Side-chain edits in an antibody Fv against a bacterial ABM domain-containing protein

The site on this bacterial ABM domain-containing protein poses a mixed chemical problem. Its helices set acidic side chains and arginines among aliphatic ones, beside strands and a loop that combine polar and nonpolar groups. A binder has to cover the nonpolar surface while leaving nearby charges paired or open to water.

Target sequence: MSAKYSNVVRFMVKPGMNDAFEKAVHSGGGLHNGELHQVFIKTGDRSYCGWSFWESEEAMVAARPELIEYLDTCREYLEEISPELGVTDPVSGPVIHDISRD

Starting Fv: VH: EVQLVESGGGLVKPGGSLRLSCAASGFTFSKFSMHWVRQTPEKRLEWVATITGERGYTYFPDSVKGRFTISRDNAKNSLYLQMNSLRAEDTAVYYCARDKTANWLYDRPIFGVWGQGTTVTVSS VL: DIVMTQTPLSLSVTPGQPASISCKSSQRIGGKSKSYGANWYLQKPGQSPQLLIYYTSKRASGVPDRFSGSGSGTDFTLKISRVEAEDVGVYYCMQGKYFPLTFGGGTKVEIK

The two are predicted to dock like this:
């Protein structure tokens, strides 16, 4: 099933909290209902990006309670990015191009 | 300084329509989810509508779904509530509220800033 | 819909004495361990509501440390260690995890 919607979330972890954050990510369980793929990357010393692909926008929105619960498991490890953003910097949108090697 | 100023309240007969406005200042309006919350004469608080920042996804409780529409004009820093088919139970003070942060998907709405309110009275 | 049940409906408190307000949700609104699920608002006489406590226990900016929040799962509490005259008003709890967003019925706090 091809993803129709995606979201990306940027994080900054507190000094010394990288291992705790990464452990929480690894322990986060499987995919949420309607989530097709999930990737986390480390983008700098204390910066990370989580990336999810969804079967639809509606599926992502319906997962909101699970996404909130997930953030709660790692909130203590996260640094405030700005007063306006809090601890996450999210963006989402429809998938407009999807190419895979096979 | 973050400010929210509601307007457009008044007296209206059942079945009528009314449009509320909220003028926002002191923050990057387009990034924040905005809400309407009403307070009944019995002093109960009831959430009425949400519109998210950026994508503009909307939410309503069943009590107003299909009758009320929430919209925003990011160029004018303005939030609107169009209320149609008004009923006596819609009588309330209507508050405009902003989330504490710009993160609706991974975080709970937290009504960090409230306006002064505008009064809507639905009466024969 | 998640029902938020506040008790008591009103409190009459001698100045300087503690006060405690309970809020129970009809289903779990927090995480598996410590909960971030409850927000508290205060509406002083003649004013709009204002944020008091968020993430169950975090005080909003400018809120005195005599206010504290706690709770987990479905049971949440707001405590005022020493009630002062300016604490008079109606206190509301709220959950934001699930739409529709829902408030408790309010607790009126008065000085006797």
């Amino acid at each position: 099933m091809s993803a129709k919607y995606s979201n990306v979330v940027r994080f900054m972890v507190k000094p010394g909290m990288n291992d705790a954050f990464e452990k929480a990510v690894h322990s986060g369980g499987g995919l949420h209902n309607g989530e097709l793929h999930q990737v986390f990357i480390k983008t700098g010393d204390r910066s990370y990006c989580g990336w999810s692909f969804w079967e639809s926008e509606e599926a992502m929105v319906a997962a909101r309670p699970e996404l909130i619960e997930y953030l709660d498991t790692c909130r203590e490890y996260l640094e405030e990015i700005s007063p306006e953003l809090g601890v996450t910097d999210p963006v989402s949108g429809p998938v407009i191009h999807d190419i895979s090697r096979d | 300084e973050v400010q929210l100023v509601e307007s457009g309240g008044g007296l209206v007969k059942p079945g009528g329509s009314l449009r509320l406005s909220c003028a926002a200042s002191g923050f990057t309006f387009s990034k924040f989810s905005m809400h309407w919350v009403r307070q009944t004469p019995e002093k109960r608080l009831e959430w009425v509508a949400t519109i998210t920042g950026e994508r503009g996804y909307t939410y309503f409780p069943d009590s107003v779904k299909g009758r009320f529409t929430i919209s925003r004009d990011n160029a004018k820093n303005s939030l609107y509530l169009q209320m149609n088919s008004l009923r006596a139970e819609d009588t309330a003070v209507y508050y405009c509220a902003r989330d504490k942060t710009a993160n609706w998907l991974y975080d709970r709405p937290i009504f960090g800033v409230w306006g002064q309110g505008t009064t809507v009275t639905v009466s024969s | 819909d998640i029902v938020m049940t506040q008790t008591p409906l009103s409190l009459s408190v001698t100045p300087g004495q503690p006060a405690s307000i309970s809020c129970k949700s009809s289903q779990r609104i927090g995480g598996k361990s410590k909960s971030y699920g409850a927000n508290w608002y205060l509406q002083k006489p003649g004013q709009s509501p204002q944020l008091l406590i968020y993430y169950t226990s975090k005080r909003a900016s400018g809120v005195p440390d005599r206010f504290s929040g706690s709770g987990s799962g479905t049971d949440f509490t707001l405590k005022i260690s020493r009630v002062e005259a300016e604490d008079v008003g109606v206190y509301y709890c709220m959950q934001g995890k699930y739409f529709p967003l829902t408030f408790g019925g309010g607790t009126k706090v008065e000085i006797k």

All structures and binding outcomes here are computational estimates, and none has been measured. Binder residues carry H: for the heavy chain or L: for the light chain, and target residues have no prefix. Numbering runs sequentially along each chain rather than by an antibody scheme. Each candidate is built on the running best and compared with it.

1. The edit L:K32->H is predicted to be neutral for binding. Lysine and histidine alike only graze E69 from this CDR-L1 position, so there is probably little interaction to gain or lose. The starting Fv remains the running best.

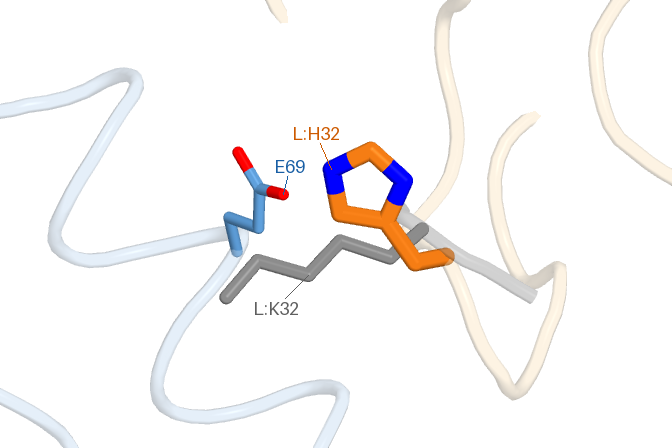
L:K32->H beside target E69, with the old side chain in gray, the new one in orange and the target in blue. Throughout, dashed lines are the polar contacts of just the one model drawn; the description keeps to bonds found in a majority of the models.

2. For binding to the target, H:R55->V is computed to be neutral, and it is not kept. The CDR-H2 arginine hydrogen-bonds to Y5 and forms a salt bridge with E57, whereas valine scarcely reaches Y5, E57 or S92. The polar contacts may repay little more than the cost of shedding their water.

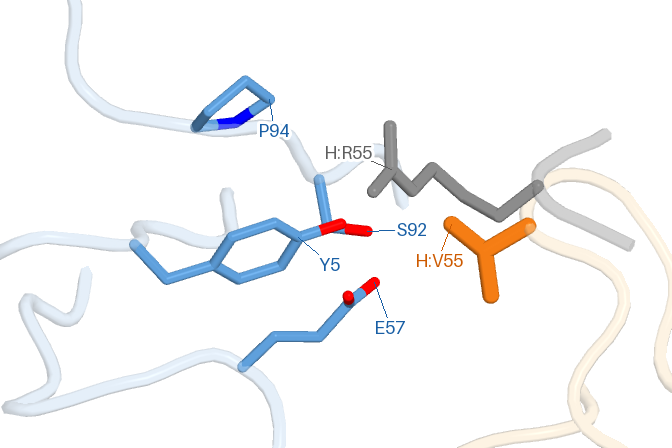
H:R55->V with target Y5, E57, S92 and P94.

3. For H:Y57->K, the predicted binding verdict is favorable. The CDR-H2 tyrosine rests against E57 and V61; lysine gives up V61 but stays against E57 and adds a salt bridge to it. A positive charge plausibly suits this acidic stretch of helix, enough to offset the loss of the H:T101 contact with L85 and the backbone hydrogen bond between H:A102 and E84. This candidate becomes the running best.

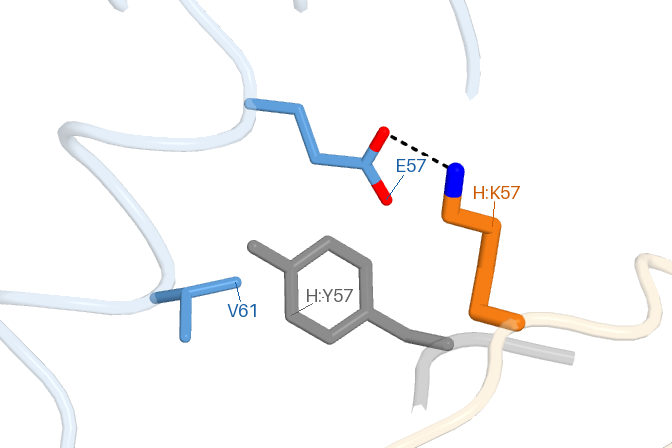
H:Y57->K with target E57 and V61.

4. The edit H:T101->Y is predicted to stabilize binding. In CDR-H3, threonine only brushes G86, while tyrosine lies along P83, E84, L85 and G86. The backbone bond between H:A102 and E84 returns, and a backbone hydrogen bond to R64 passes from H:W104 to H:L105. The broad ring appears to cover a target loop that the short side chain leaves exposed. The edit is carried forward.

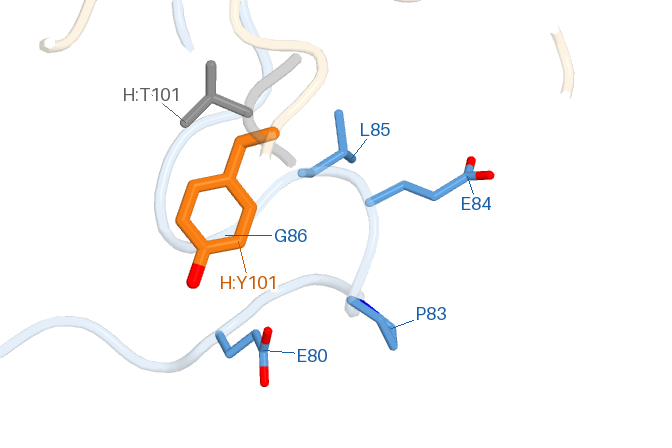
H:T101->Y with target E80, P83, E84, L85 and G86.

5. For binding to the target, H:Y101->N is expected to be detrimental. Asparagine retains only faint contact with L85 and G86, and a new salt bridge between H:K100 and E80 does not make up the difference. This supports the inference that coverage of the loop matters. Tyrosine stays.

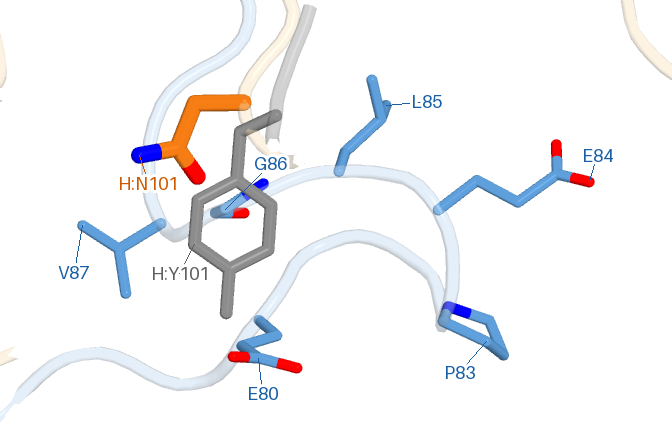
H:Y101->N with target E80 and P83 through V87.

6. For H:Y106->L, the computed binding verdict is neutral. The CDR-H3 tyrosine sits against V9, T88 and P90, whereas leucine lies loosely near N7, M60, L67 and I68. The ring seems dispensable despite its contacts, and the running best is unchanged.

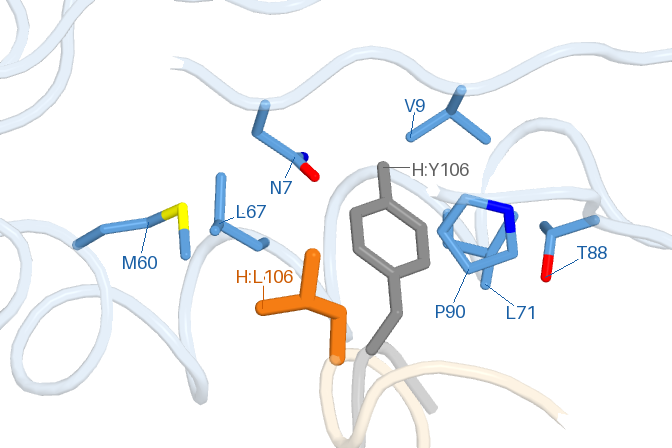
H:Y106->L with target N7, V9, M60, L67, L71, T88 and P90.

7. The edit L:Y98->L is predicted to destabilize binding and is dropped. Both side chains meet P65 from CDR-L3, so the direct contacts do not explain the result. An aromatic face may suit the proline ring better than a branched aliphatic group does. CDR-H3 contacts also shift, with H:L105 trading its backbone bond to R64 for packing against M60 and R64.

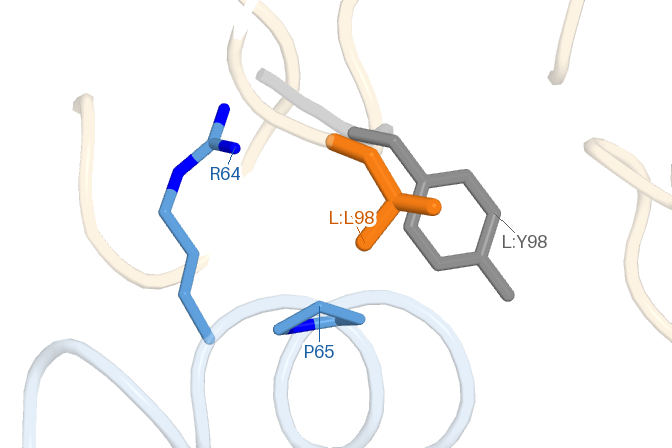
L:Y98->L with target R64 and P65.

8. For binding to the target, H:R108->F is predicted to be strongly detrimental. Phenylalanine preserves the contact with I68 but cannot form the CDR-H3 arginine's salt bridge with D72. Elsewhere, H:K57 loses its salt bridge with E57 and H:D107 loses contact with L71. Although the arginine lies near the like charge of R75, pairing with D72 probably outweighs that repulsion. Arginine is retained.

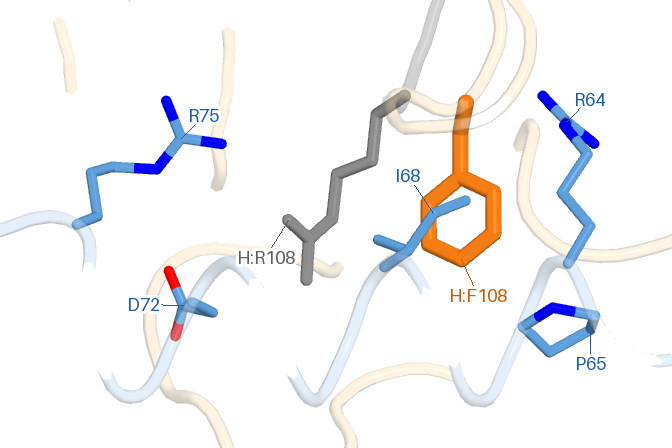
H:R108->F with target R64, P65, I68, D72 and R75.

9. For H:L105->V, the modelled binding verdict is neutral. In the running best, this CDR-H3 leucine hydrogen-bonds to R64 through its backbone, while valine makes only glancing contact. That bond comes and goes among the models and may contribute little by itself. Leucine stays.

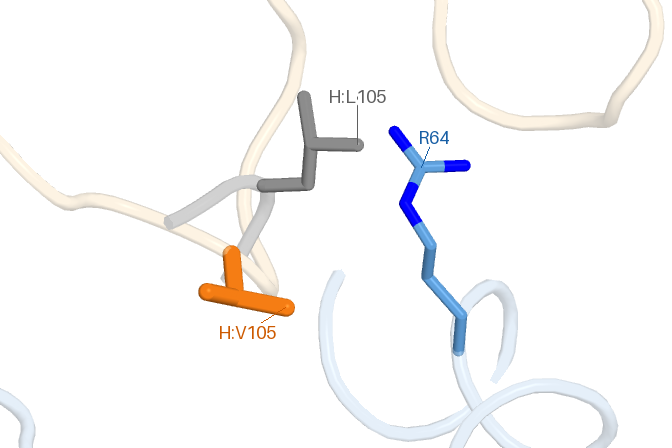
H:L105->V with target R64.

10. The paired edits H:Y106->M and H:P109->I are predicted to stabilize binding. Methionine keeps the tyrosine's contacts with V9, T88 and P90 and also reaches L67, perhaps because its flexible chain adapts to this largely nonpolar patch. Isoleucine, like proline, only skims R64, but replacing proline could relax CDR-H3; nearby, H:W104 gains contact with V61 and takes back the R64 backbone bond from H:L105. Neither edit can be credited alone, and both enter the running best.

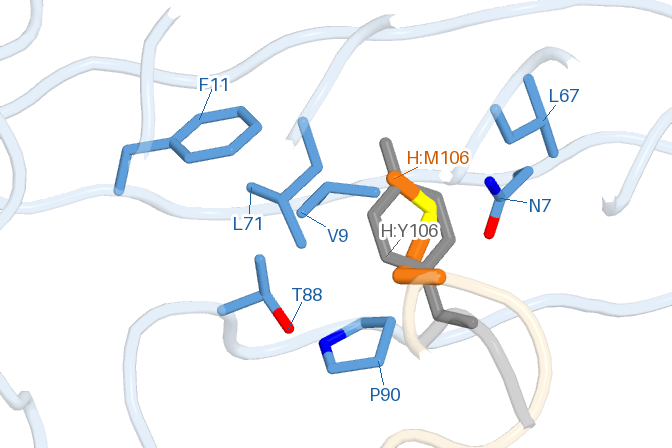
H:Y106->M with target N7, V9, F11, L67, L71, T88 and P90.

11. For binding to the target, L:K97->L is expected to be neutral, and it is not adopted. Leucine loses the CDR-L3 lysine's contact and salt bridge with E69, but keeps the backbone bond to R64 and the packing against P65 and I68. The charge therefore appears optional here.

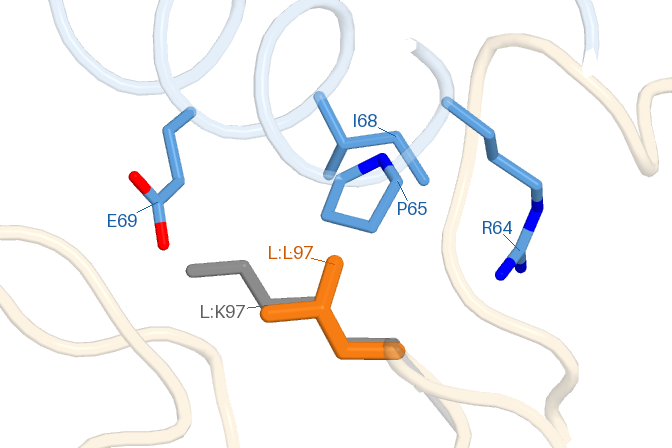
L:K97->L with target R64, P65, I68 and E69.

12. For H:I109->V, the predicted binding verdict is neutral. Both residues lie at the edge of contact with R64, and H:M106 replaces H:D107 against L71. The extra carbon of isoleucine seems to matter little, and the running best stands.

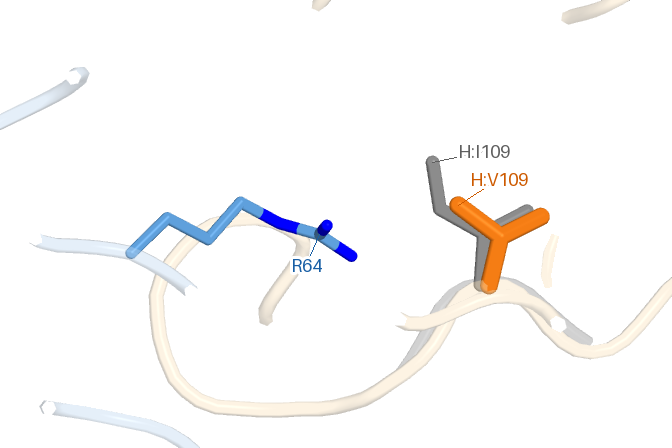
H:I109->V with target R64.

13. Together, L:Y55->E and L:K97->Y are predicted to destabilize binding greatly, and both are discarded. The CDR-L2 tyrosine lies against R75 and hydrogen-bonds to it, whereas glutamate hardly engages R75 despite its complementary charge. L:Y97 keeps the contacts with R64, P65 and I68 but loses E69. Since leucine tolerates the same loss in candidate 11, L:Y55->E is the likelier cause, although it is not isolated and the bulk of L:Y97 could contribute. The heavy chain also loses interactions, including the H:Y101 contact with P83.

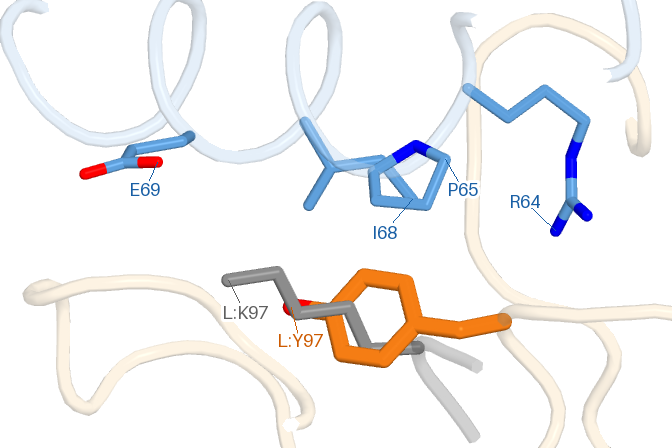
L:K97->Y with target R64, P65, I68 and E69.

14. For binding to the target, the combination of H:D107->Y and L:Y36->W is computed to be detrimental. H:Y107 keeps the aspartate's contacts with R64 and L71 and adds hydrogen bonds to L85, V87 and T88, but forfeits the salt bridge with R75. In CDR-L1, tryptophan stays against D72 and R75 and adds a hydrogen bond to the D72 backbone. The lost charge pair, along with a lost H:Y101 contact with L85, may outweigh these additions, though the edits' effects cannot be separated. Neither is kept.

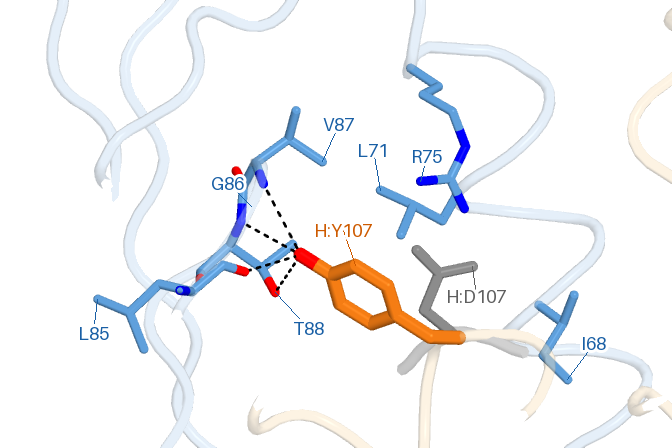
H:D107->Y with target I68, L71, R75 and L85 through T88.

15. For H:M106->N, the modelled binding verdict is neutral. Methionine's close fit against V9, L67, T88 and P90 gives way to marginal contacts in the same region, and H:R55 loses its salt bridge with E57. The contacts do not explain this tolerance, which cautions against attributing the gain in candidate 10 to methionine packing alone. Methionine stays.

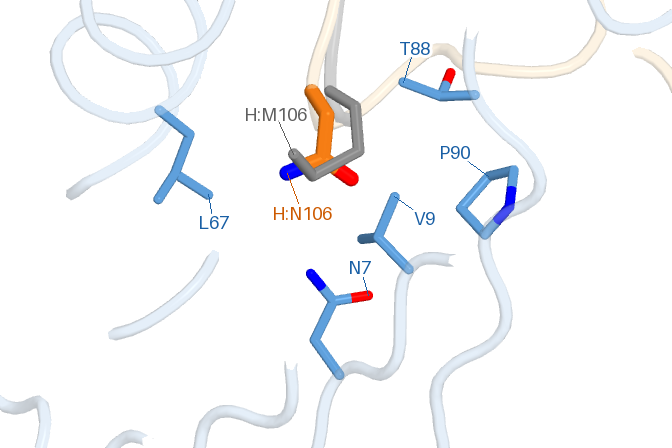
H:M106->N with target N7, V9, L67, T88 and P90.

16. The pair H:Y101->T and L:A38->V is predicted to destabilize binding and is not kept. Threonine replaces the ring's coverage of P83, L85 and G86 with a light touch on L85, and the backbone bond between H:A102 and E84 disappears. Neither L:A38 nor L:V38 contacts the target consistently. The heavy-chain edit reverses candidate 4 and is the probable cause, though an indirect effect of valine remains possible.

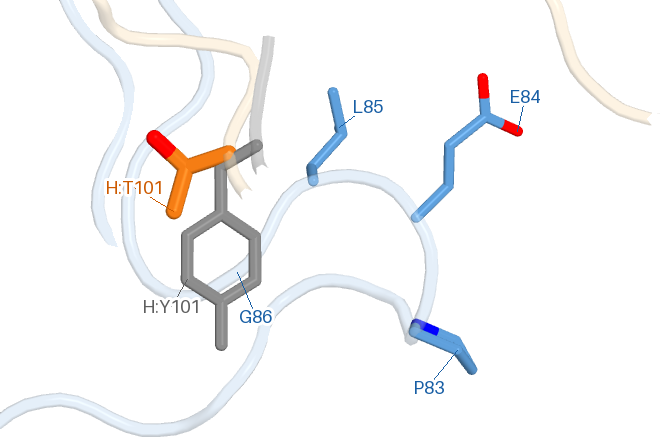
H:Y101->T with target P83, E84, L85 and G86.

17. For binding to the target, H:Y101->N with H:L105->V is expected to be detrimental. Asparagine only brushes L85 and G86, and H:A102 again loses its bond to E84. Valine retains M60 but gives up the leucine's contacts with R64 and L67. Candidates 5 and 9, which test these edits singly on an earlier running best, point to the missing tyrosine as the main cause. Neither edit is carried forward.

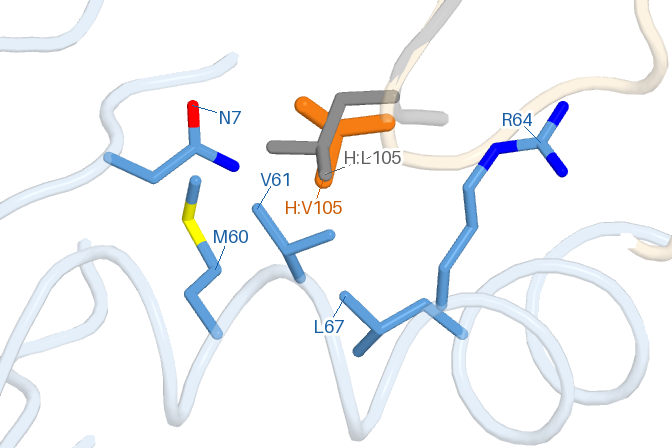
H:L105->V with target N7, M60, V61, R64 and L67.

The overall best is candidate 10, which carries H:Y57->K, H:T101->Y, H:Y106->M and H:P109->I. It is predicted to bind far better than the starting Fv, and its interface is modelled with confidence.

Final Fv: VH: EVQLVESGGGLVKPGGSLRLSCAASGFTFSKFSMHWVRQTPEKRLEWVATITGERGKTYFPDSVKGRFTISRDNAKNSLYLQMNSLRAEDTAVYYCARDKYANWLMDRIIFGVWGQGTTVTVSS VL: DIVMTQTPLSLSVTPGQPASISCKSSQRIGGKSKSYGANWYLQKPGQSPQLLIYYTSKRASGVPDRFSGSGSGTDFTLKISRVEAEDVGVYYCMQGKYFPLTFGGGTKVEIK

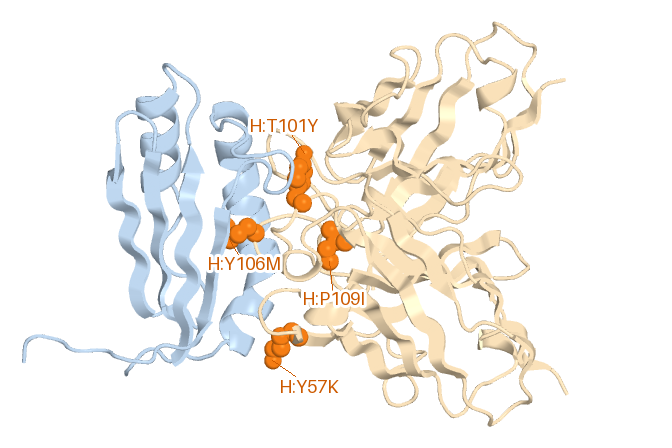
The whole final complex, with the target in pale blue, the binder in pale orange and the side chains that differ from the start as orange spheres.

The predictions favor an interface centered on CDR-H3 that combines aromatic coverage with specific charge pairs. They prefer tyrosine to small polar residues at H:101, against the P83 to G86 loop. They favor arginine at H:108 opposite D72, and lysine at H:57 beside E57 and E58, the latter being its salt-bridge partner in the final model. Tyrosine is preferred to leucine at L:98, against P65. With less certainty, because the evidence comes from paired edits, they favor aspartate at H:107 and tyrosine at L:55 around R75, and methionine at H:106 together with isoleucine or valine at H:109.

Positions L:32, L:97, H:55, H:105 and H:106 tolerate the single edits tried, even where a salt bridge or close packing is lost. The changes to avoid, on these predictions, are shrinking the tyrosines that cover the target loop, P65 and probably R75, and trading the charged partners of D72 and probably R75 for aromatic bulk, even when that adds hydrogen bonds.